Side-chain swaps in a nanobody designed against a rubrerythrin domain

The target, a rubrerythrin diiron-binding domain-containing protein from Bacillaceae: MYYYYSRNQQQAVDELIKQMKGAIDGEYSAVKCYEKLARMAPNDQERERILEIRNDEIKHFTELVKLYSGIFGRDPKPELIEECPDEYELGLEAAIIDEQNTVDKYLTIADHAANTAVKQFFTRAAKDEQNHAVWFLYLWIKNK

The starting nanobody: EVQLVESGGGLVQAGGSLRLSCVASGIEVSINSFAWYRQPPGNERDWVATISINGTDYADSVKGRFTVSRDNAKNTLYLQMNSLEPEDTATYYCWDIIDQIWGQGTLVTVSS

Folding the sequences together gives this model.
Amino acid sequence: MYYYYSRNQQQAVDELIKQMKGAIDGEYSAVKCYEKLARMAPNDQERERILEIRNDEIKHFTELVKLYSGIFGRDPKPELIEECPDEYELGLEAAIIDEQNTVDKYLTIADHAANTAVKQFFTRAAKDEQNHAVWFLYLWIKNK
Amino acid sequence: EVQLVESGGGLVQAGGSLRLSCVASGIEVSINSFAWYRQPPGNERDWVATISINGTDYADSVKGRFTVSRDNAKNTLYLQMNSLEPEDTATYYCWDIIDQIWGQGTLVTVSS
């Protein structure tokens, strides 16, 4: 549902659209990249860990798309927003950095969200991203 | 490129059963999530079922009658439809949740 808003309220809505779309694109990009990382993993244990992390990204993506469509009345079109490295160690390092940056981004969105479902999603997703960063760091150390 | 090809549709009498297939290429069924939708004649697409790594979920109208499954070796999804009713008449589509890609659909007609 769309109501007439003041200029400040419209700016906040426009910003939320951009933030949620950016998050959707980030999750989509992570899903694609982490499949590639899993294929490069040197053993089944590392492959399975990466696929478990990737499954969380699929859940994030699916819930974000549902929230976005429910709030704004239209479906987002996911876009790849980053390249995934072609080497395992470089891919792990990029993943660590992406997950750490995403924690801050998601917490900022959650802190400013007026919509309770949006706040709850980004708060929980930020915790998942922090957990993922620790696992990717562990894998990166094992391959040094 | 991701492609989904549905098959197995046809004419069936009420109370009958039918199994639809969705063969995927360019995407691995074992590690991704998919959904089945249906579009009754002259209507919007309705969600039917979702199959994810963590399980399955169904629309209330099909619970207990329809079952989704996957065959990872054939990279194929299935929709088993039992106790079919005329209201189940529709074109059935499989949907790649992540890539947002539809198959071409397969028509199911349930006669009285």

The site was largely helical, spanning target residues Y28 to E35 and L51 to V65, with D75 and P78 in loops. Numbering is sequential along each chain, not by an antibody scheme. All structures and outcomes here are computed predictions, and none was measured. Each mutant was compared with the reference, the best design up to that point, beginning with the starting nanobody.

The first mutant combined E28->D in CDR1 with D99->N in CDR3, and computed binding fell sharply. Binder E28 had formed a salt bridge with target R39 while lying near the like-charged E35. Binder D99 had hydrogen-bonded to target Y28 and paired with K32. One swap shortened an acid and the other removed a charge, but the mutant could not be placed reliably, and their effects were inseparable.

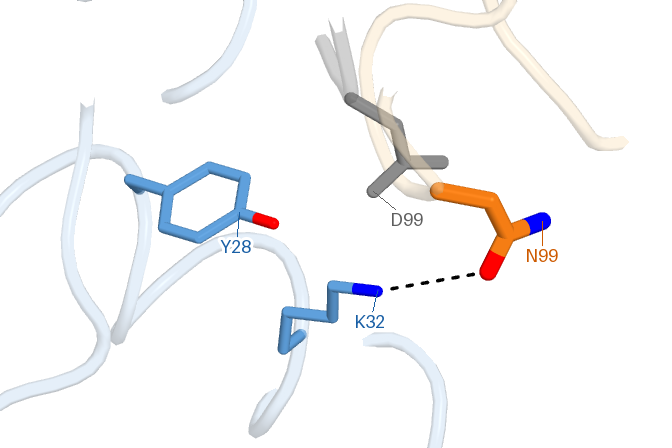
D99->N beside target Y28 and K32, with the old side chain in gray, the new one in orange and target residues in blue. Each close-up shows one of several predicted models, with close polar atoms joined by dashes; some don't hold up in repeat predictions, and the text doesn't count them.

I31->M in CDR1 with I53->M in CDR2 gave a much poorer predicted binder. Binder I31 had rested against target E35 and L51, its backbone hydrogen-bonded to R54, and binder I53 had lain against target N55. Methionine is also hydrophobic but is longer and unbranched. No dependable pose emerged to show how it fitted.

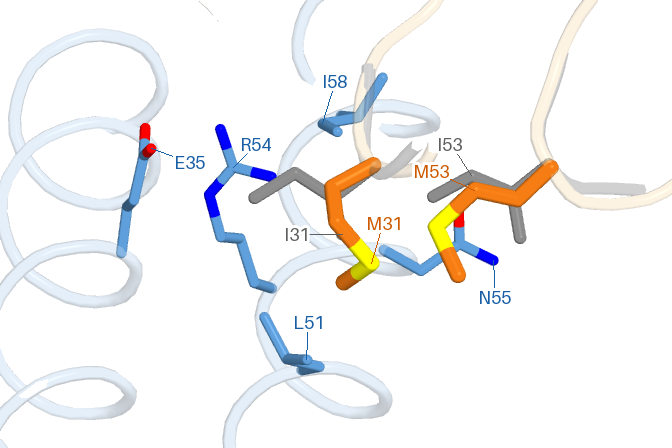
I31->M and I53->M, overlaid on the earlier pose, with target E35, L51, R54, N55 and I58.

Pairing N32->Q in CDR1 with D99->E in CDR3 was predicted to weaken binding greatly. Each swap added a carbon while keeping the polar group. The hydrogen bond from binder N32 to target R54, or the bonds from binder D99 to target Y28 and K32, may have needed the shorter reach, although the new pose was too uncertain to tell.

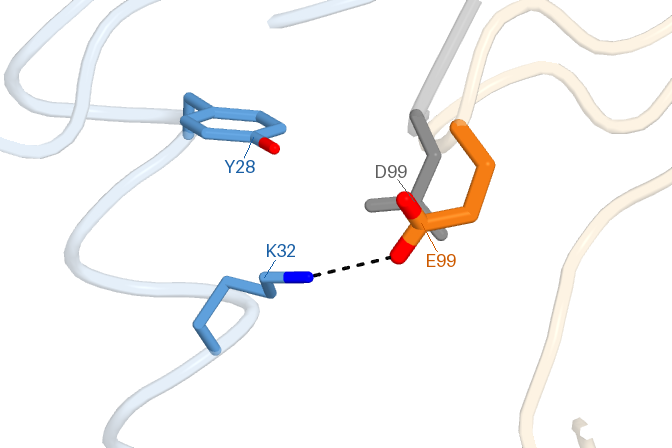
D99->E with target Y28 and K32.

With N54->Y in CDR2 and I98->Y in CDR3, computed binding went far down. Binder N54 had hydrogen-bonded to target N55, and binder I98 had nestled among target Y28, V31, I58 and F61. A bulky ring may have crowded either place, but no trustworthy complex was obtained.

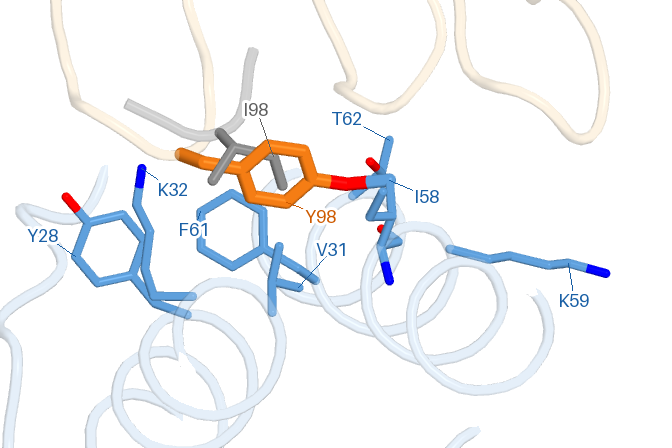
I98->Y among target Y28, V31, K32, I58, F61 and T62.

I53->M in CDR2, this time with Q100->R in CDR3, was predicted to strengthen binding. Binder M53 kept the contact with target N55 and also reached L51. Binder R100 still lay against target P78 and added a salt bridge to D75, which neutral glutamine could not form. Elsewhere, binder N54 engaged target K59 and binder I97 met target T62, while the salt bridge to target R39 and the hydrogen bond to target Y28 disappeared. Either swap could have supplied the gain, and both entered the reference.

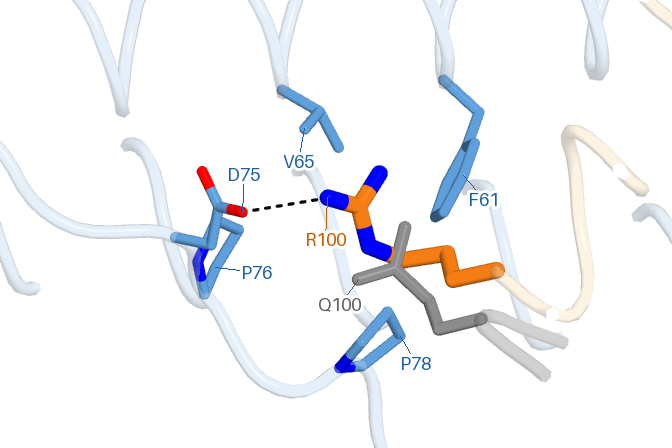
Q100->R near target F61, V65, D75, P76 and P78.

After I31->P in CDR1, computed binding went down. The proline still touched target L51 but lost the contact with E35 and the backbone hydrogen bond to R54. Proline lacks a backbone NH and restricts loop shape, which may explain the cost. Binder N54 also let go of target K59, and hydrogen bonds gained by binder N32 and D99 evidently did not compensate.

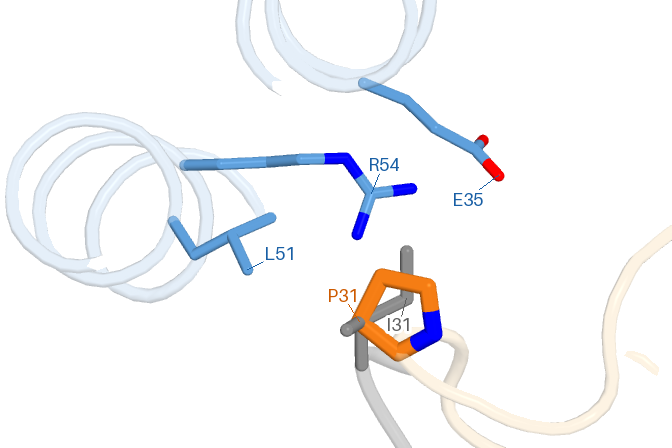
I31->P with target E35, L51 and R54.

D99->N in CDR3, now made alone, yielded a better predicted binder and was carried forward. The salt bridge to target K32 became a hydrogen bond, binder M53 gained contact with target E52, and binder N54 lost its packing against target K59. A neutral amide may be cheaper to shield from water than an acid. The first mutant's decline therefore probably reflected E28->D or the different background.

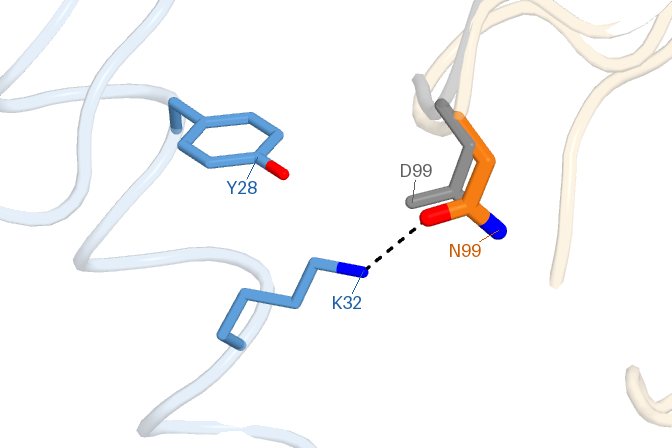
D99->N beside target Y28 and K32.

S33->G in CDR1 together with S52->F in CDR2 raised computed binding. Both serines had only grazed the target, and the glycine remained marginal. Binder F52, however, lay against target I58, K59 and T62, plausibly covering nonpolar surface beyond the reach of serine. Binder M53 added a backbone hydrogen bond to target N55, and binder I97 settled against target F61, while binder I31 left target E35. Neither swap was tested alone, and the pair joined the reference.

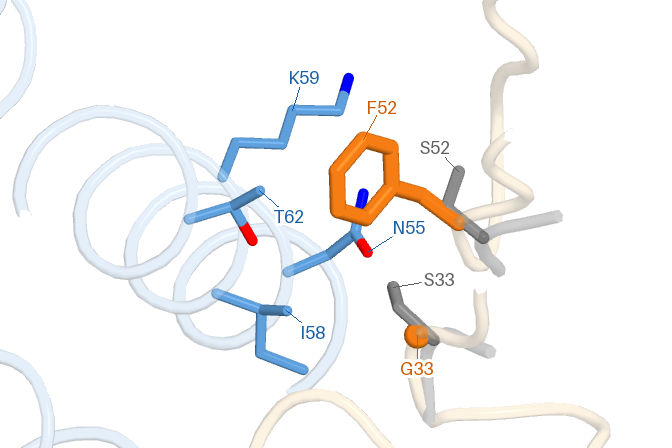
S52->F and S33->G facing target N55, I58, K59 and T62.

F52->Y in CDR2 left predicted binding about level, so the reference stood. The ring still covered target I58 and K59, and its packing against T62 gave way to a hydrogen bond. The added hydroxyl seemed to be accommodated without net benefit.

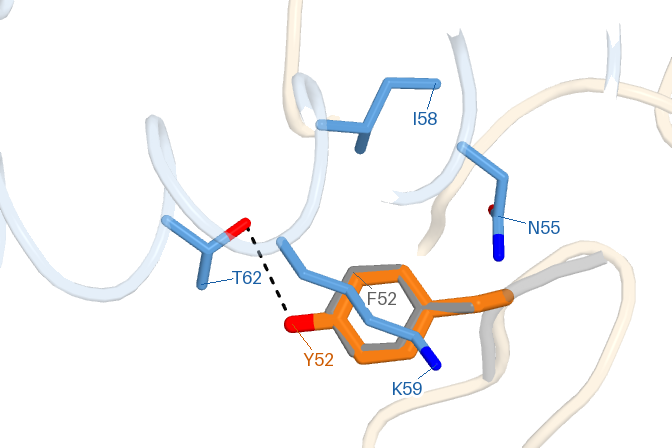
F52->Y with target N55, I58, K59 and T62.

The CDR3 swaps N99->F and R100->Y produced a far poorer predicted binder. Aromatic rings replaced the amide that had bonded to target K32 and the positive charge that had paired with target D75. Losing these polar matches was a plausible cause, but the pose was unreliable.

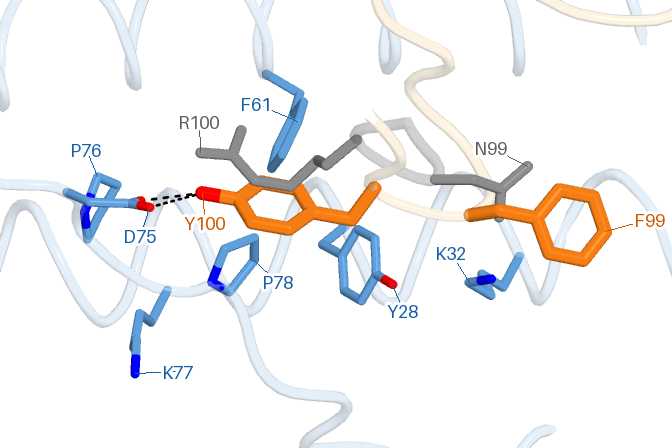
R100->Y and N99->F near target Y28, K32, F61, D75 and P78.

N54->R in CDR2 made little difference to computed binding and was not kept. The binder's new arginine formed salt bridges with target E48 and E52, and hydrogen-bonded to N55 and K59 through backbone atoms. The cost of ordering a long side chain and stripping its water may have offset the charge pairing.

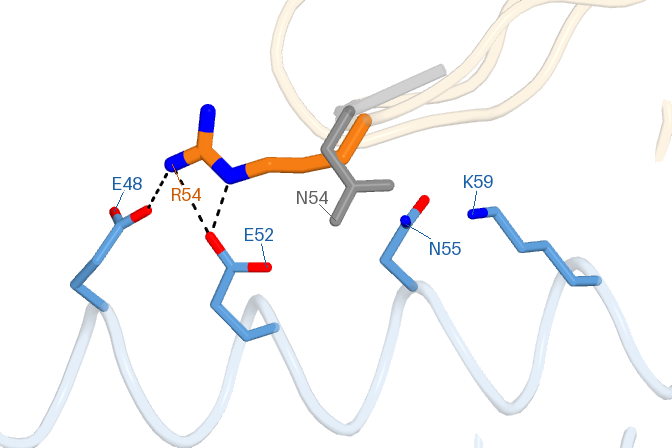
N54->R with target E48, E52, N55 and K59.

When F52->L in CDR2 was combined with I98->L in CDR3, computed binding dropped steeply. Binder L52 retained target K59 but lost I58 and T62. Binder L98 kept target Y28 and V31 but exchanged I58 and F61 for K32. Both positions thus withdrew from target I58, suggesting that side-chain shape mattered as well as hydrophobicity.

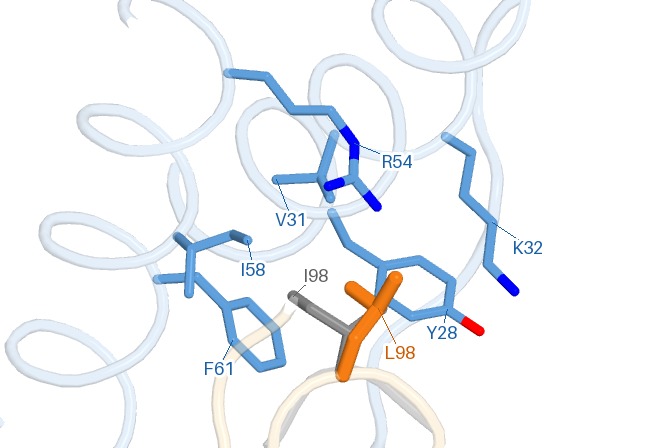
I98->L among target Y28, V31, K32, I58 and F61.

Predicted binding was essentially unchanged by I97->V in CDR3. The binder's isoleucine had leaned on target F61, whereas the shorter valine only brushed I58, F61 and T62. That packing apparently contributed little, and the reference kept I97.

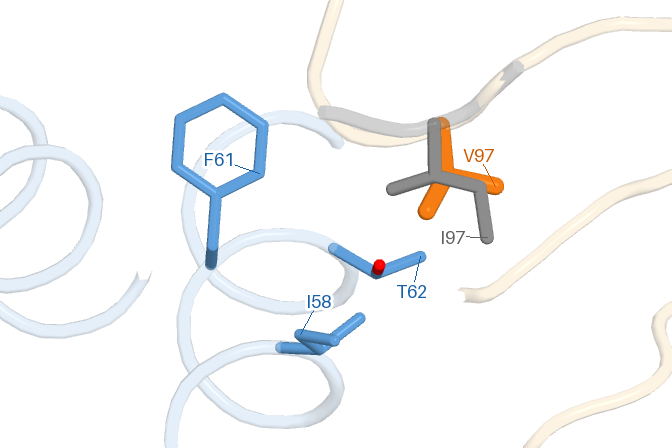
I97->V near target I58, F61 and T62.

F52->L in CDR2 with R100->Y in CDR3 was predicted to weaken binding markedly. Binder L52 touched target N55, I58 and K59 but not T62. Binder Y100 spread over target F61, V65 and P78 and hydrogen-bonded to D75 in place of the salt bridge. Although binder I98 gained backbone hydrogen bonds, CDR1 lost the packing against target L51 and the bond from binder N32 to target R54. The broader CDR3 contact may have come at the expense of CDR1, but neither swap could be singled out.

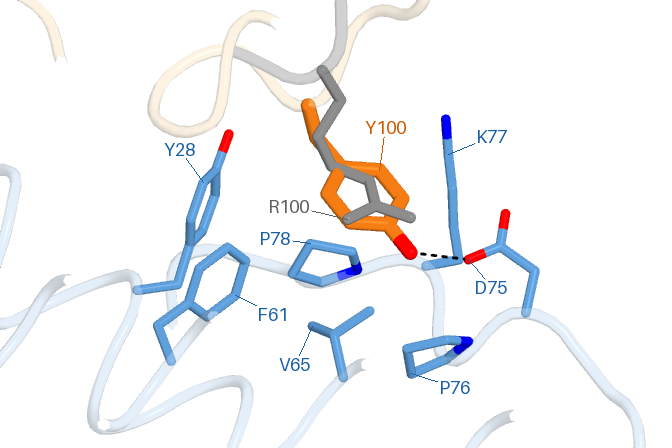
R100->Y with target F61, V65, D75 and P78.

The single swap I98->S in CDR3 gave a much poorer predicted binder, with no reliable placement on the target. Small, polar serine presumably could not fill the hydrophobic patch formed by target Y28, V31, I58 and F61. This result isolated binder I98 as an important residue.

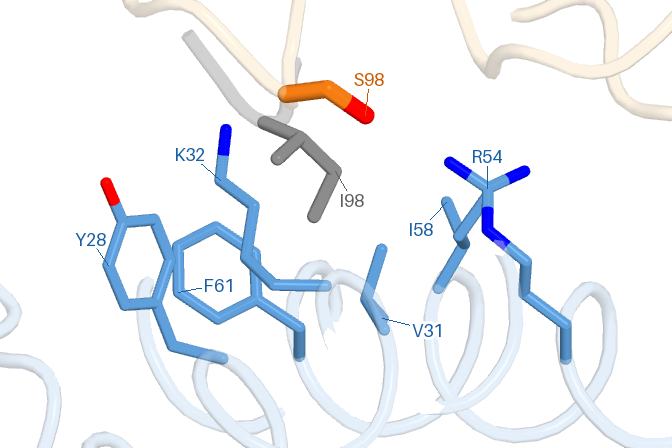
I98->S, overlaid on the earlier pose, with target Y28, V31, I58 and F61.

For N32->L in CDR1 plus I97->S in CDR3, computed binding fell heavily and the pose was uncertain. Leucine could not make the side-chain hydrogen bond of binder N32 to target R54, and serine offered little nonpolar surface to target F61. Tolerance of valine at binder position 97 hinted that N32 mattered more, but serine was a more drastic change.

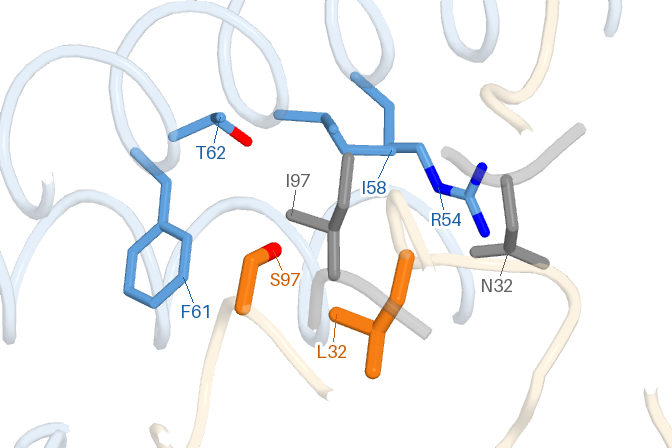
I97->S and N32->L with target R54, I58, F61 and T62.

G33->L in CDR1 with I98->F in CDR3 was predicted to weaken binding severely. Binder G33 had sat just beside target I58, and binder I98 had occupied the adjoining hydrophobic patch. Added bulk at either position may have held the surfaces apart, though no credible pose was available to check this.

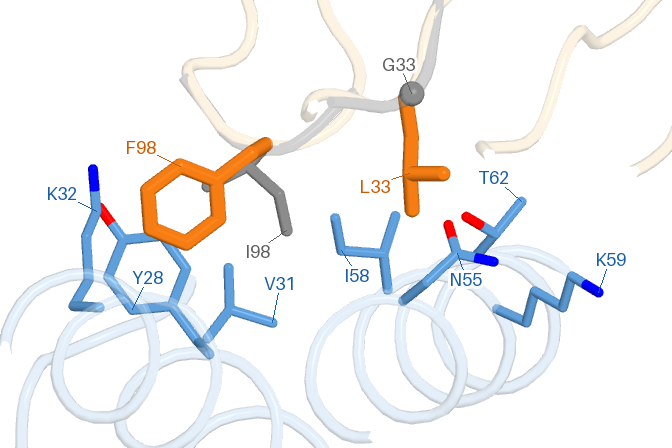
I98->F and G33->L, overlaid on the earlier pose, with target Y28, V31, N55, I58 and T62.

The best design carried S33->G, S52->F, I53->M, D99->N and Q100->R. It was a far better predicted binder than the start, with a confidently modelled interface.

Its sequence: EVQLVESGGGLVQAGGSLRLSCVASGIEVSINGFAWYRQPPGNERDWVATIFMNGTDYADSVKGRFTVSRDNAKNTLYLQMNSLEPEDTATYYCWDIINRIWGQGTLVTVSS

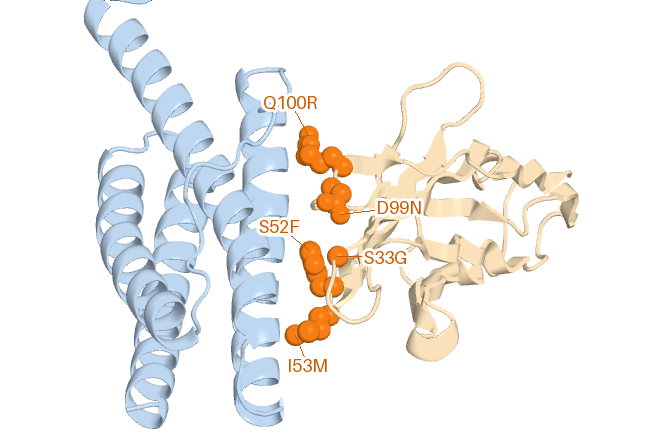
The final complex, with the target in pale blue, the binder in pale orange and side chains that differ from the start as orange spheres.

Overall, the predictions favored a hydrophobic center bordered by polar contacts. At binder position 98 they favored isoleucine against target Y28, V31, I58 and F61; every replacement fared badly, although only serine was tested alone. At binder position 52 they favored phenylalanine or tyrosine over target I58, K59 and T62, accompanied by G33. Binder I31 and M53 covered target L51, and position 97 accepted isoleucine or valine.

Around this center, the favored binder residues were N32 for target R54, neutral N99 for target K32, R100 for target D75 and P78, and asparagine or arginine at 54 near target N55 and K59. The predictions argued against proline at binder position 31 and serine at 98. Less certainly, because these swaps came in pairs, they also argued against leucine at 32, 33 or 52 and aromatic rings at 98 to 100.